# Varying a nanobody against an ArsR-type helix-turn-helix protein

The target, a bacterial HTH ArsR-type domain-containing protein: MSDNKPTMNCDECPHDNCNRKVAKTEVSDDVLYDLAEVFKVFGDSTRIRIISALMDGEMCVYHLSEKLNMGQSAISHQLRILRSAGLVRPRKEGKESYYSLDDEHVEEIFGAGLAHVLHKGGMLDV

The starting nanobody: QVQLQESGGGLVQAGGSLRLSCAASGTSIEIYSWGWYRQAPGKQREWVAGINVLGSTNYADFVKGRFTISRDNAKNTVFLQMNSLKPEDTAVYYCNRAAARNRRPLGPWGKGTQVTVSS

Backbone model:
């Protein structure tokens, strides 16, 4: 059913659903599913802590392990999940792997979420 | 549409201080990282200082210890406090959103504000 890209002008059909079929849907259900999967990856306290640590620049697994007080294998596991979702990117230097946020959108999603939480927190007078 | 207005520049003697402001409209500054950049005559624009969404700051080596970036979310304004100014700091100064990873400027440039440091 590839032709739900309707071209009809909704002003010509005042009382039915045909005009709504011509509405442009710029985001497919497949893209919305992928978006939901990205937010599931964000929605983990350990992965949020890793993203927060990377806001100051790239870090290797050892330094992430030390900063977050977590084992290196646990950090590596979380980094694989983050990388698979496109949230971090690796850079090899010799035998070390360094990780950074994949692009500016990751920072912006985190920043918007943080601002939201801080505004709600301030309203609750914690 | 985001609009940026840099201000606070001027003529100052070496050793003096200036405070630059970057007033933003059309967006909330708290959800982005921000940077100050400068361009001296005949030189390429260079990153000076940055502040990320957590409020963490970083600085180019040539200004470390002399400049302080900050922001006031309520005023929707980013600042650059410049102390111990040197003639080498003479430039037009610009603010912009910045990518945390590589400090890359992400939006259009404003007019900037001229800083001139005399010896």

The site is mostly helical. The target's M55, F110, G111 and L114 offer a nonpolar surface, while D56, E104, E107 and E108 supply negative charge. All three of the binder's CDR loops make contact.

Residues are numbered sequentially along each chain, without an antibody numbering scheme. All structures and shifts in binding are computed, and none was confirmed by measurement. Each candidate alters the baseline, the best design so far, and is compared with it.

## 1. I31T/S33G

In CDR1, I31 rests against the target's G111 and A112, and S33 hydrogen-bonds to its E107. In this model, I31T/S33G appears to leave the binder worse at binding, and it is dropped. No reliable pose emerges. Losing either nonpolar bulk or the hydroxyl could be responsible.

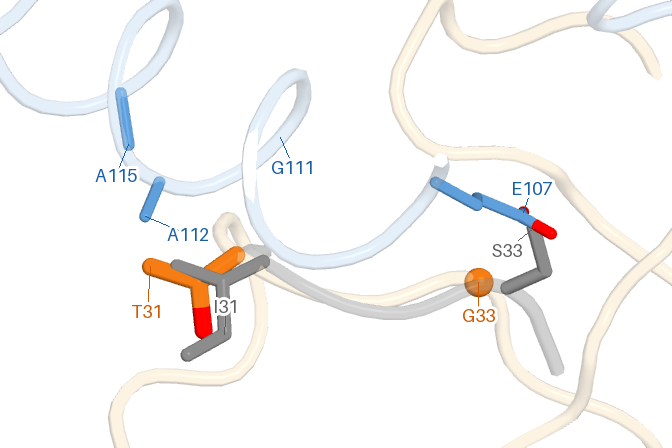
I31T/S33G near the target's E107, G111, A112 and A115, with old side chains gray, new ones orange and target residues blue. These views use one predicted model apiece and draw its polar contacts as dashes; the text follows the consensus of the predictions, so the two can differ.

## 2. L106Y

L106, in CDR3, lies against the target's E104. For predicted binding, L106Y is beneficial, and it enters the baseline. Tyrosine keeps that contact and hydrogen-bonds to the target's E108, while the binder's A100 gains contact with the target's M55. A ring tipped with a hydroxyl probably suits this acidic patch because it can both pack and donate a hydrogen bond.

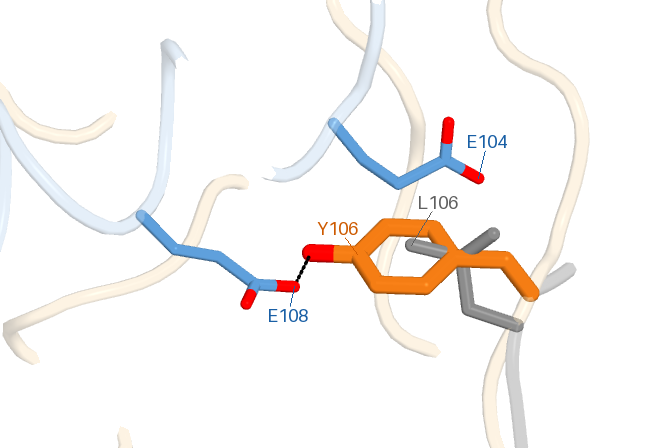
L106Y beside the target's E104 and E108.

## 3. S56E

S56, in CDR2, hydrogen-bonds to the target's D56. In the S56E variant, the modelled bond with the target is far weaker than in the baseline, so serine stays. The binder finds no dependable placement, plausibly because a hydrogen-bond donor has become a negative charge facing another.

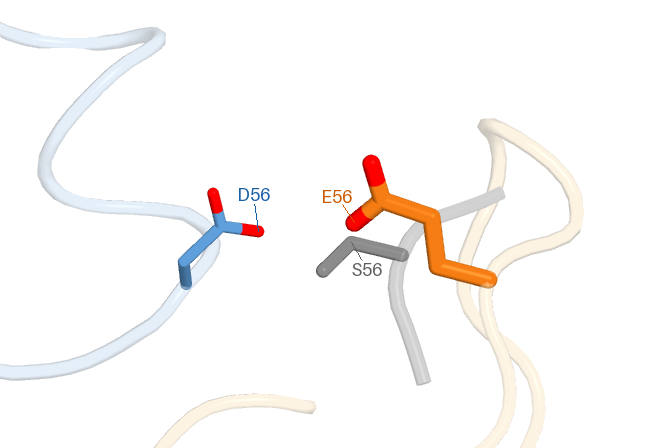
S56E beside the target's D56.

## 4. V53I/R104H

V53, in CDR2, touches the target's M55 and F110, and R104, in CDR3, forms a salt bridge with its E104. Predicted binding strength for V53I/R104H seems far lower than for the baseline, and neither change is kept. The pose is uncertain. Isoleucine may crowd the surface, or the shorter, mostly neutral histidine may fail to replace the salt bridge.

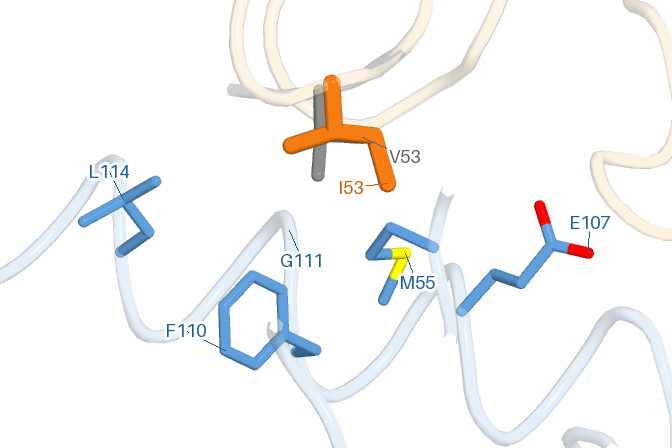
V53I near the target's M55, F110 and G111.

## 5. L54F/R104G

L54, in CDR2, nestles against the target's S52, M55 and F110, while R104 pairs with its E104. In this model, L54F/R104G appears to leave the binder much worse at binding, and it is discarded. No convincing complex forms. Glycine removes a charge and loosens the loop while phenylalanine adds bulk, and the two effects cannot be separated here.

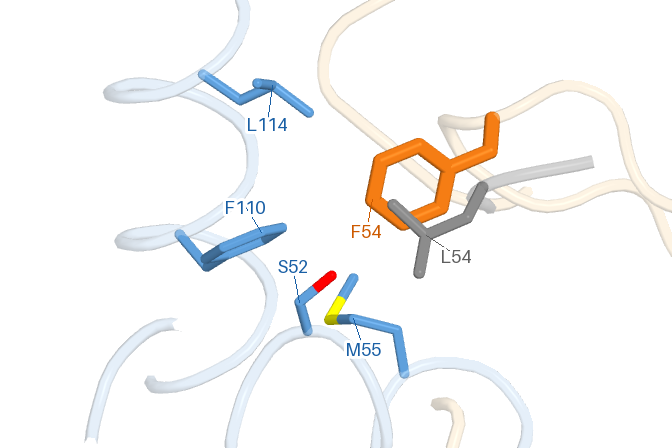
L54F near the target's S52, M55, F110 and L114.

## 6. S56H

The binder's S56 offers its hydroxyl to the target's D56. For computed binding, S56H is beneficial, and it joins L106Y in the baseline. Histidine keeps the hydrogen bond and also packs against the aspartate, although the binder's L54 loses touch with the target's S52. The likely advantage is added contact surface that still includes a donor.

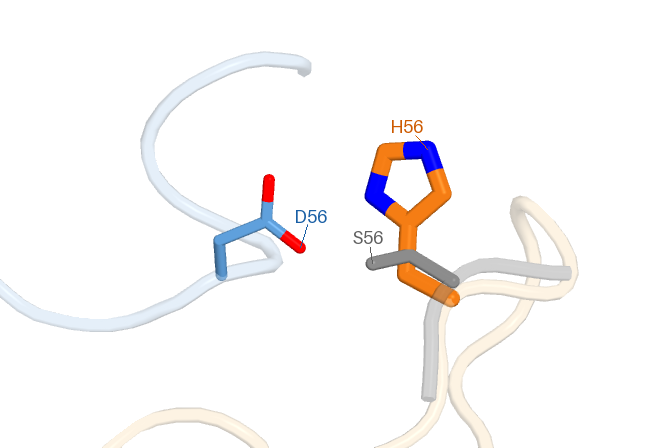
S56H beside the target's D56.

## 7. Y32S/S33G

In CDR1, Y32 leans on the target's E108, and S33 now only grazes its E107. In the Y32S/S33G variant, the predicted bond is stronger than in the baseline, and both changes are carried forward.

S32 hydrogen-bonds to the target's E108, and G33 makes no lasting contact. The binder's R97 regains the salt bridge to E108 that it had at the start, while its A99 leaves the target's E104. Removing the ring may give polar groups better access to E108, though neither change is tested alone.

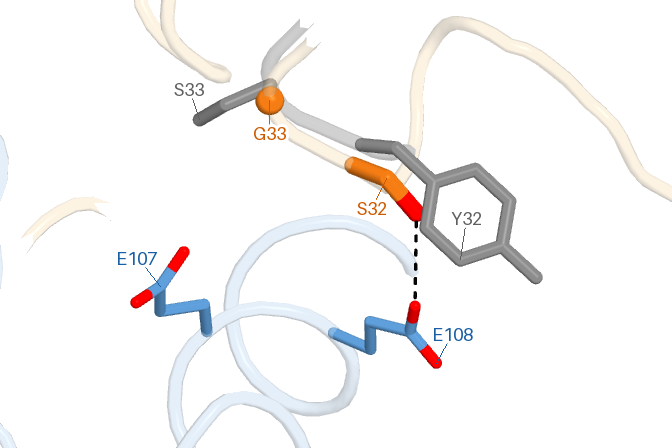
Y32S/S33G beside the target's E107 and E108.

## 8. Y106S

Y106 packs against the target's E104 and E108 and hydrogen-bonds to the latter. Predicted binding strength for Y106S seems far lower than for the baseline, so tyrosine stays.

Serine hardly reaches E104, and the pose shifts. The backbones of the binder's G33 and V53 now bond to the target's E107, while the binder's A100 loses both that partner and the target's M55. A hydroxyl apparently needs the ring's reach and bulk to be useful here.

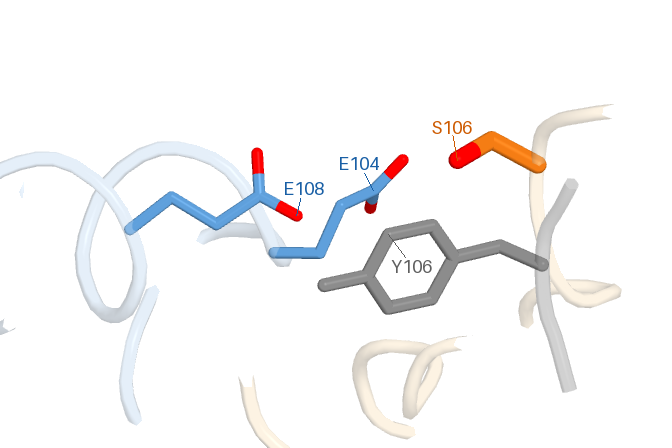
Y106S beside the target's E104 and E108.

## 9. A99F

A99, in CDR3, only brushes the target's E107. In this model, A99F appears to leave the binder worse at binding, and it is not adopted.

The ring spreads over the target's L101, D102, D103, E104 and E107. However, the binder's A100 loses its packing on the target's M55 and its backbone bond to E107, and the binder's R101 moves toward the target's D56 and G57. Covering acidic groups with a nonpolar ring probably does not repay that rearrangement.

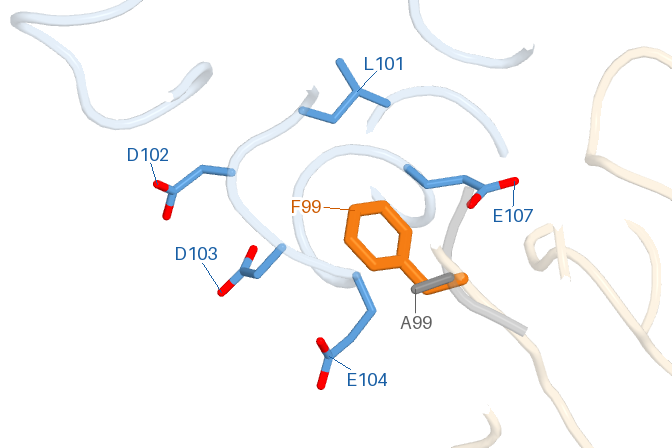
A99F near the target's L101, D102, D103, E104 and E107.

## 10. H56Y

The binder's H56 both packs on and hydrogen-bonds to the target's D56. For predicted binding, H56Y is strongly detrimental, so histidine remains. Tyrosine holds no stable contact with the target. It can donate a hydrogen bond, but its hydroxyl probably sits too far out for this partner.

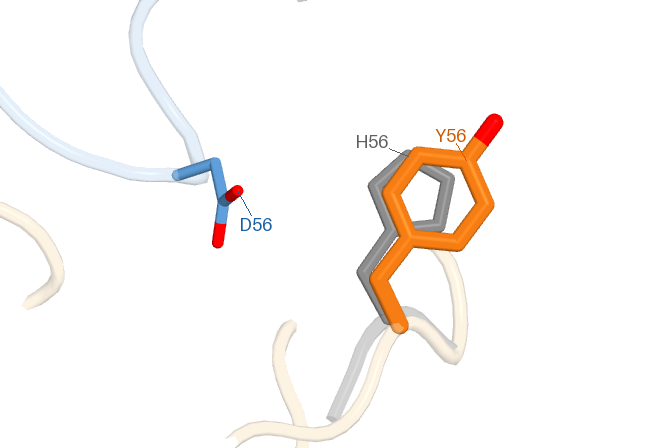
H56Y beside the target's D56.

## 11. L54Y

L54 sits against the target's M55 and F110. In the L54Y variant, the modelled bond is much weaker than in the baseline, and the change is dropped.

Tyrosine keeps both contacts, reaches the target's L114 and hydrogen-bonds to its S52. Meanwhile, the binder's V53 loses the target's F110, and the binder's S32 trades its hydrogen bond to the target's E108 for simple packing. The larger side chain may gain its contacts by displacing other parts of the binder.

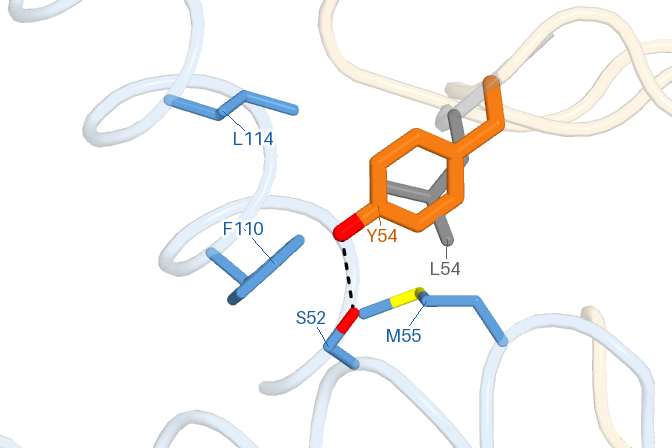
L54Y near the target's S52, M55, F110 and L114.

## 12. L54P/Y106V

L54 covers the target's M55 and F110, and Y106 engages its E104 and E108. Computed binding strength for L54P/Y106V seems far lower than for the baseline, which stands. No trustworthy pose results. Proline may distort CDR2, and valine lacks tyrosine's reach and hydroxyl, so either could be at fault.

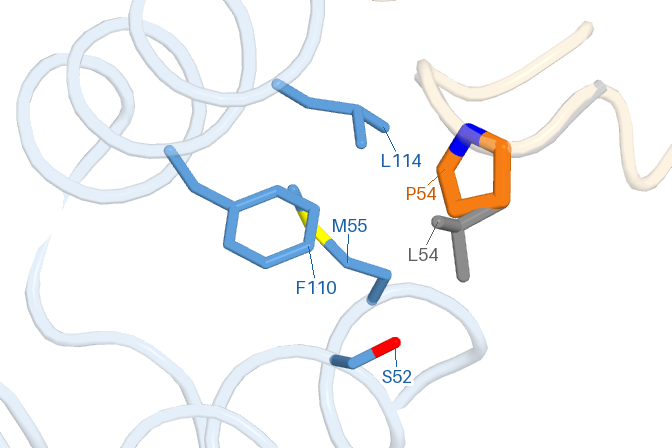
L54P near the target's S52, M55, F110 and L114.

## 13. L54F

This candidate changes only L54, which contacts the target's M55 and F110. In this model, L54F appears to leave the binder worse at binding, so leucine stays. Phenylalanine adds contacts with the target's S52 and L114, but the binder's H56 stops packing on the target's D56. As with tyrosine, an aromatic ring seems to fit at its neighbors' expense.

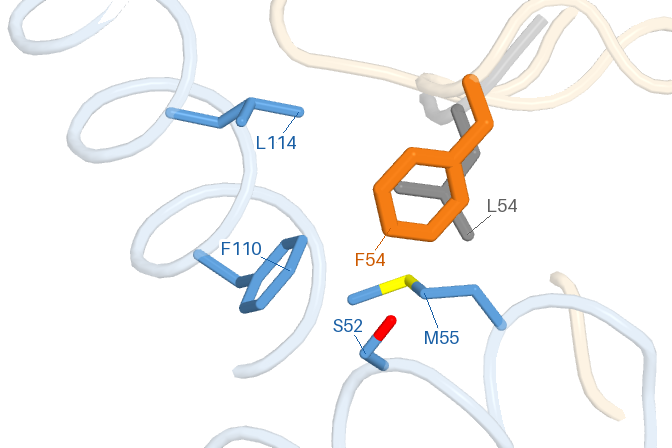
L54F near the target's S52, M55, F110 and L114.

## 14. V53F/R104K

V53 now lies on the target's F110 and G111, and R104 bridges to its E104. For predicted binding, V53F/R104K is severely detrimental, and it is set aside. The binder's placement is unresolved. Lysine preserves the charge, which casts suspicion on the bulky phenylalanine, but arginine's particular geometry could also matter.

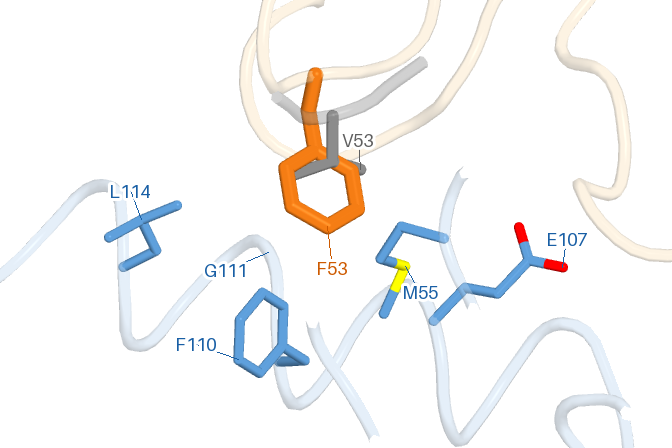
V53F near the target's F110, G111 and L114.

## 15. H56F

The binder's H56 lays its ring against the target's D56 and hydrogen-bonds to it. In the H56F variant, the expected bond is far weaker than in the baseline, so histidine is retained. Phenylalanine makes no persistent contact. Together with the tyrosine result, this suggests that histidine's value lies in a well-placed donor more than in aromaticity.

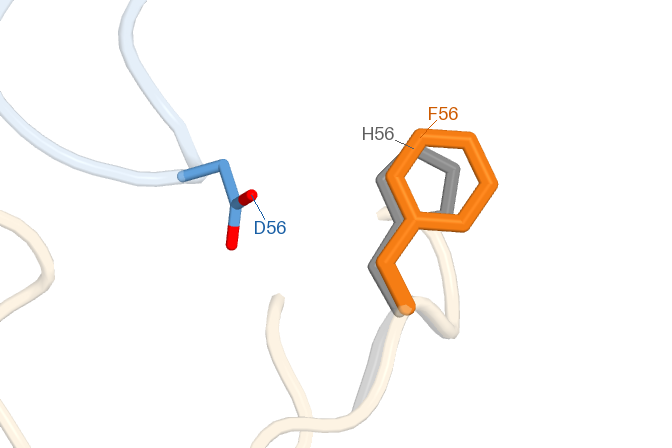
H56F beside the target's D56.

## 16. V53I/A100K

V53 contacts the target's F110 and G111. A100, in CDR3, packs on the target's M55 and E107 and bonds to E107 through its backbone. Predicted binding strength for V53I/A100K seems far lower than for the baseline, and both changes are dropped. There is no credible pose. Each change enlarges a small contact residue, so crowding at either is plausible.

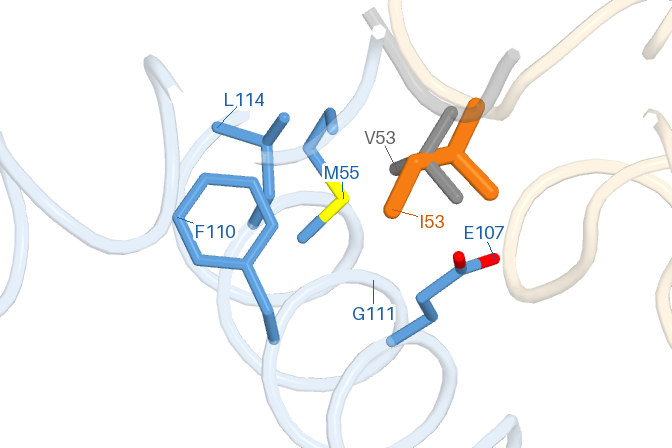
V53I near the target's M55, F110 and G111.

## 17. V53T/Y106L

V53 meets the target's F110 and G111, while Y106 spans its E104 and E108. In this model, V53T/Y106L appears to leave the binder much worse at binding, and the baseline is unchanged. The pose is again unreliable. Threonine brings a hydroxyl to a nonpolar surface, and leucine undoes an earlier gain, so both may contribute.

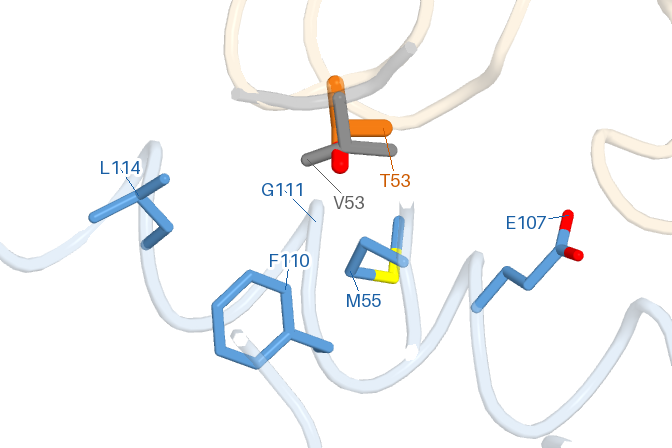
V53T near the target's M55, F110 and G111.

## What the predictions favor

The best design is candidate 7, carrying Y32S/S33G/S56H/L106Y: QVQLQESGGGLVQAGGSLRLSCAASGTSIEISGWGWYRQAPGKQREWVAGINVLGHTNYADFVKGRFTISRDNAKNTVFLQMNSLKPEDTAVYYCNRAAARNRRPYGPWGKGTQVTVSS

Its interface is modelled with confidence, and it is predicted to bind far better than the starting nanobody.

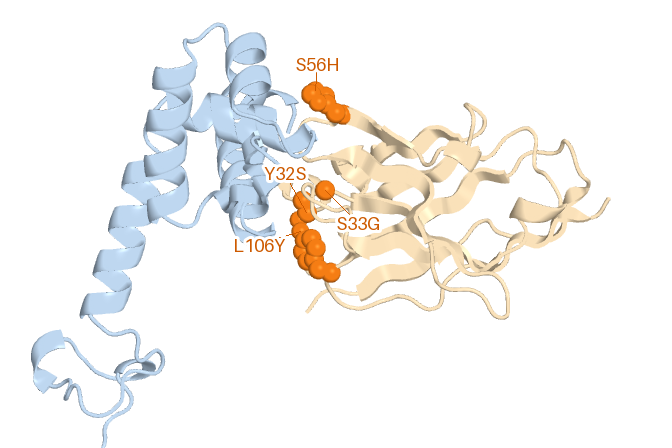
The final complex, with the target pale blue, the binder pale orange and side chains that differ from the start as orange spheres.

Facing the target's acidic residues, the predictions favor hydrogen-bond donors of suitable reach: histidine at binder position 56 for D56, and tyrosine at 106 for E104 and E108. The binder's S32, favored together with G33, also bonds to E108. Its R97 and R104 form salt bridges to E108 and E104 respectively, and its A100 backbone holds E107.

On the nonpolar surface, the predictions favor moderate aliphatic side chains: the binder's L54 on the target's M55 and F110, V53 on F110 and G111, and I31 on G111 and A112. The binder's E30 and N52 keep hydrogen bonds to the target's H119 and D56 respectively. The case for I31, V53, A100 and R104 is less certain because they were changed only in pairs, and E30, N52 and R97 were never varied.

The predictions disfavor glutamate or large aromatics at binder position 56, aromatics at 54, phenylalanine at 99 and serine at 106. Added contacts appear worthwhile only when the surrounding interface stays largely in place.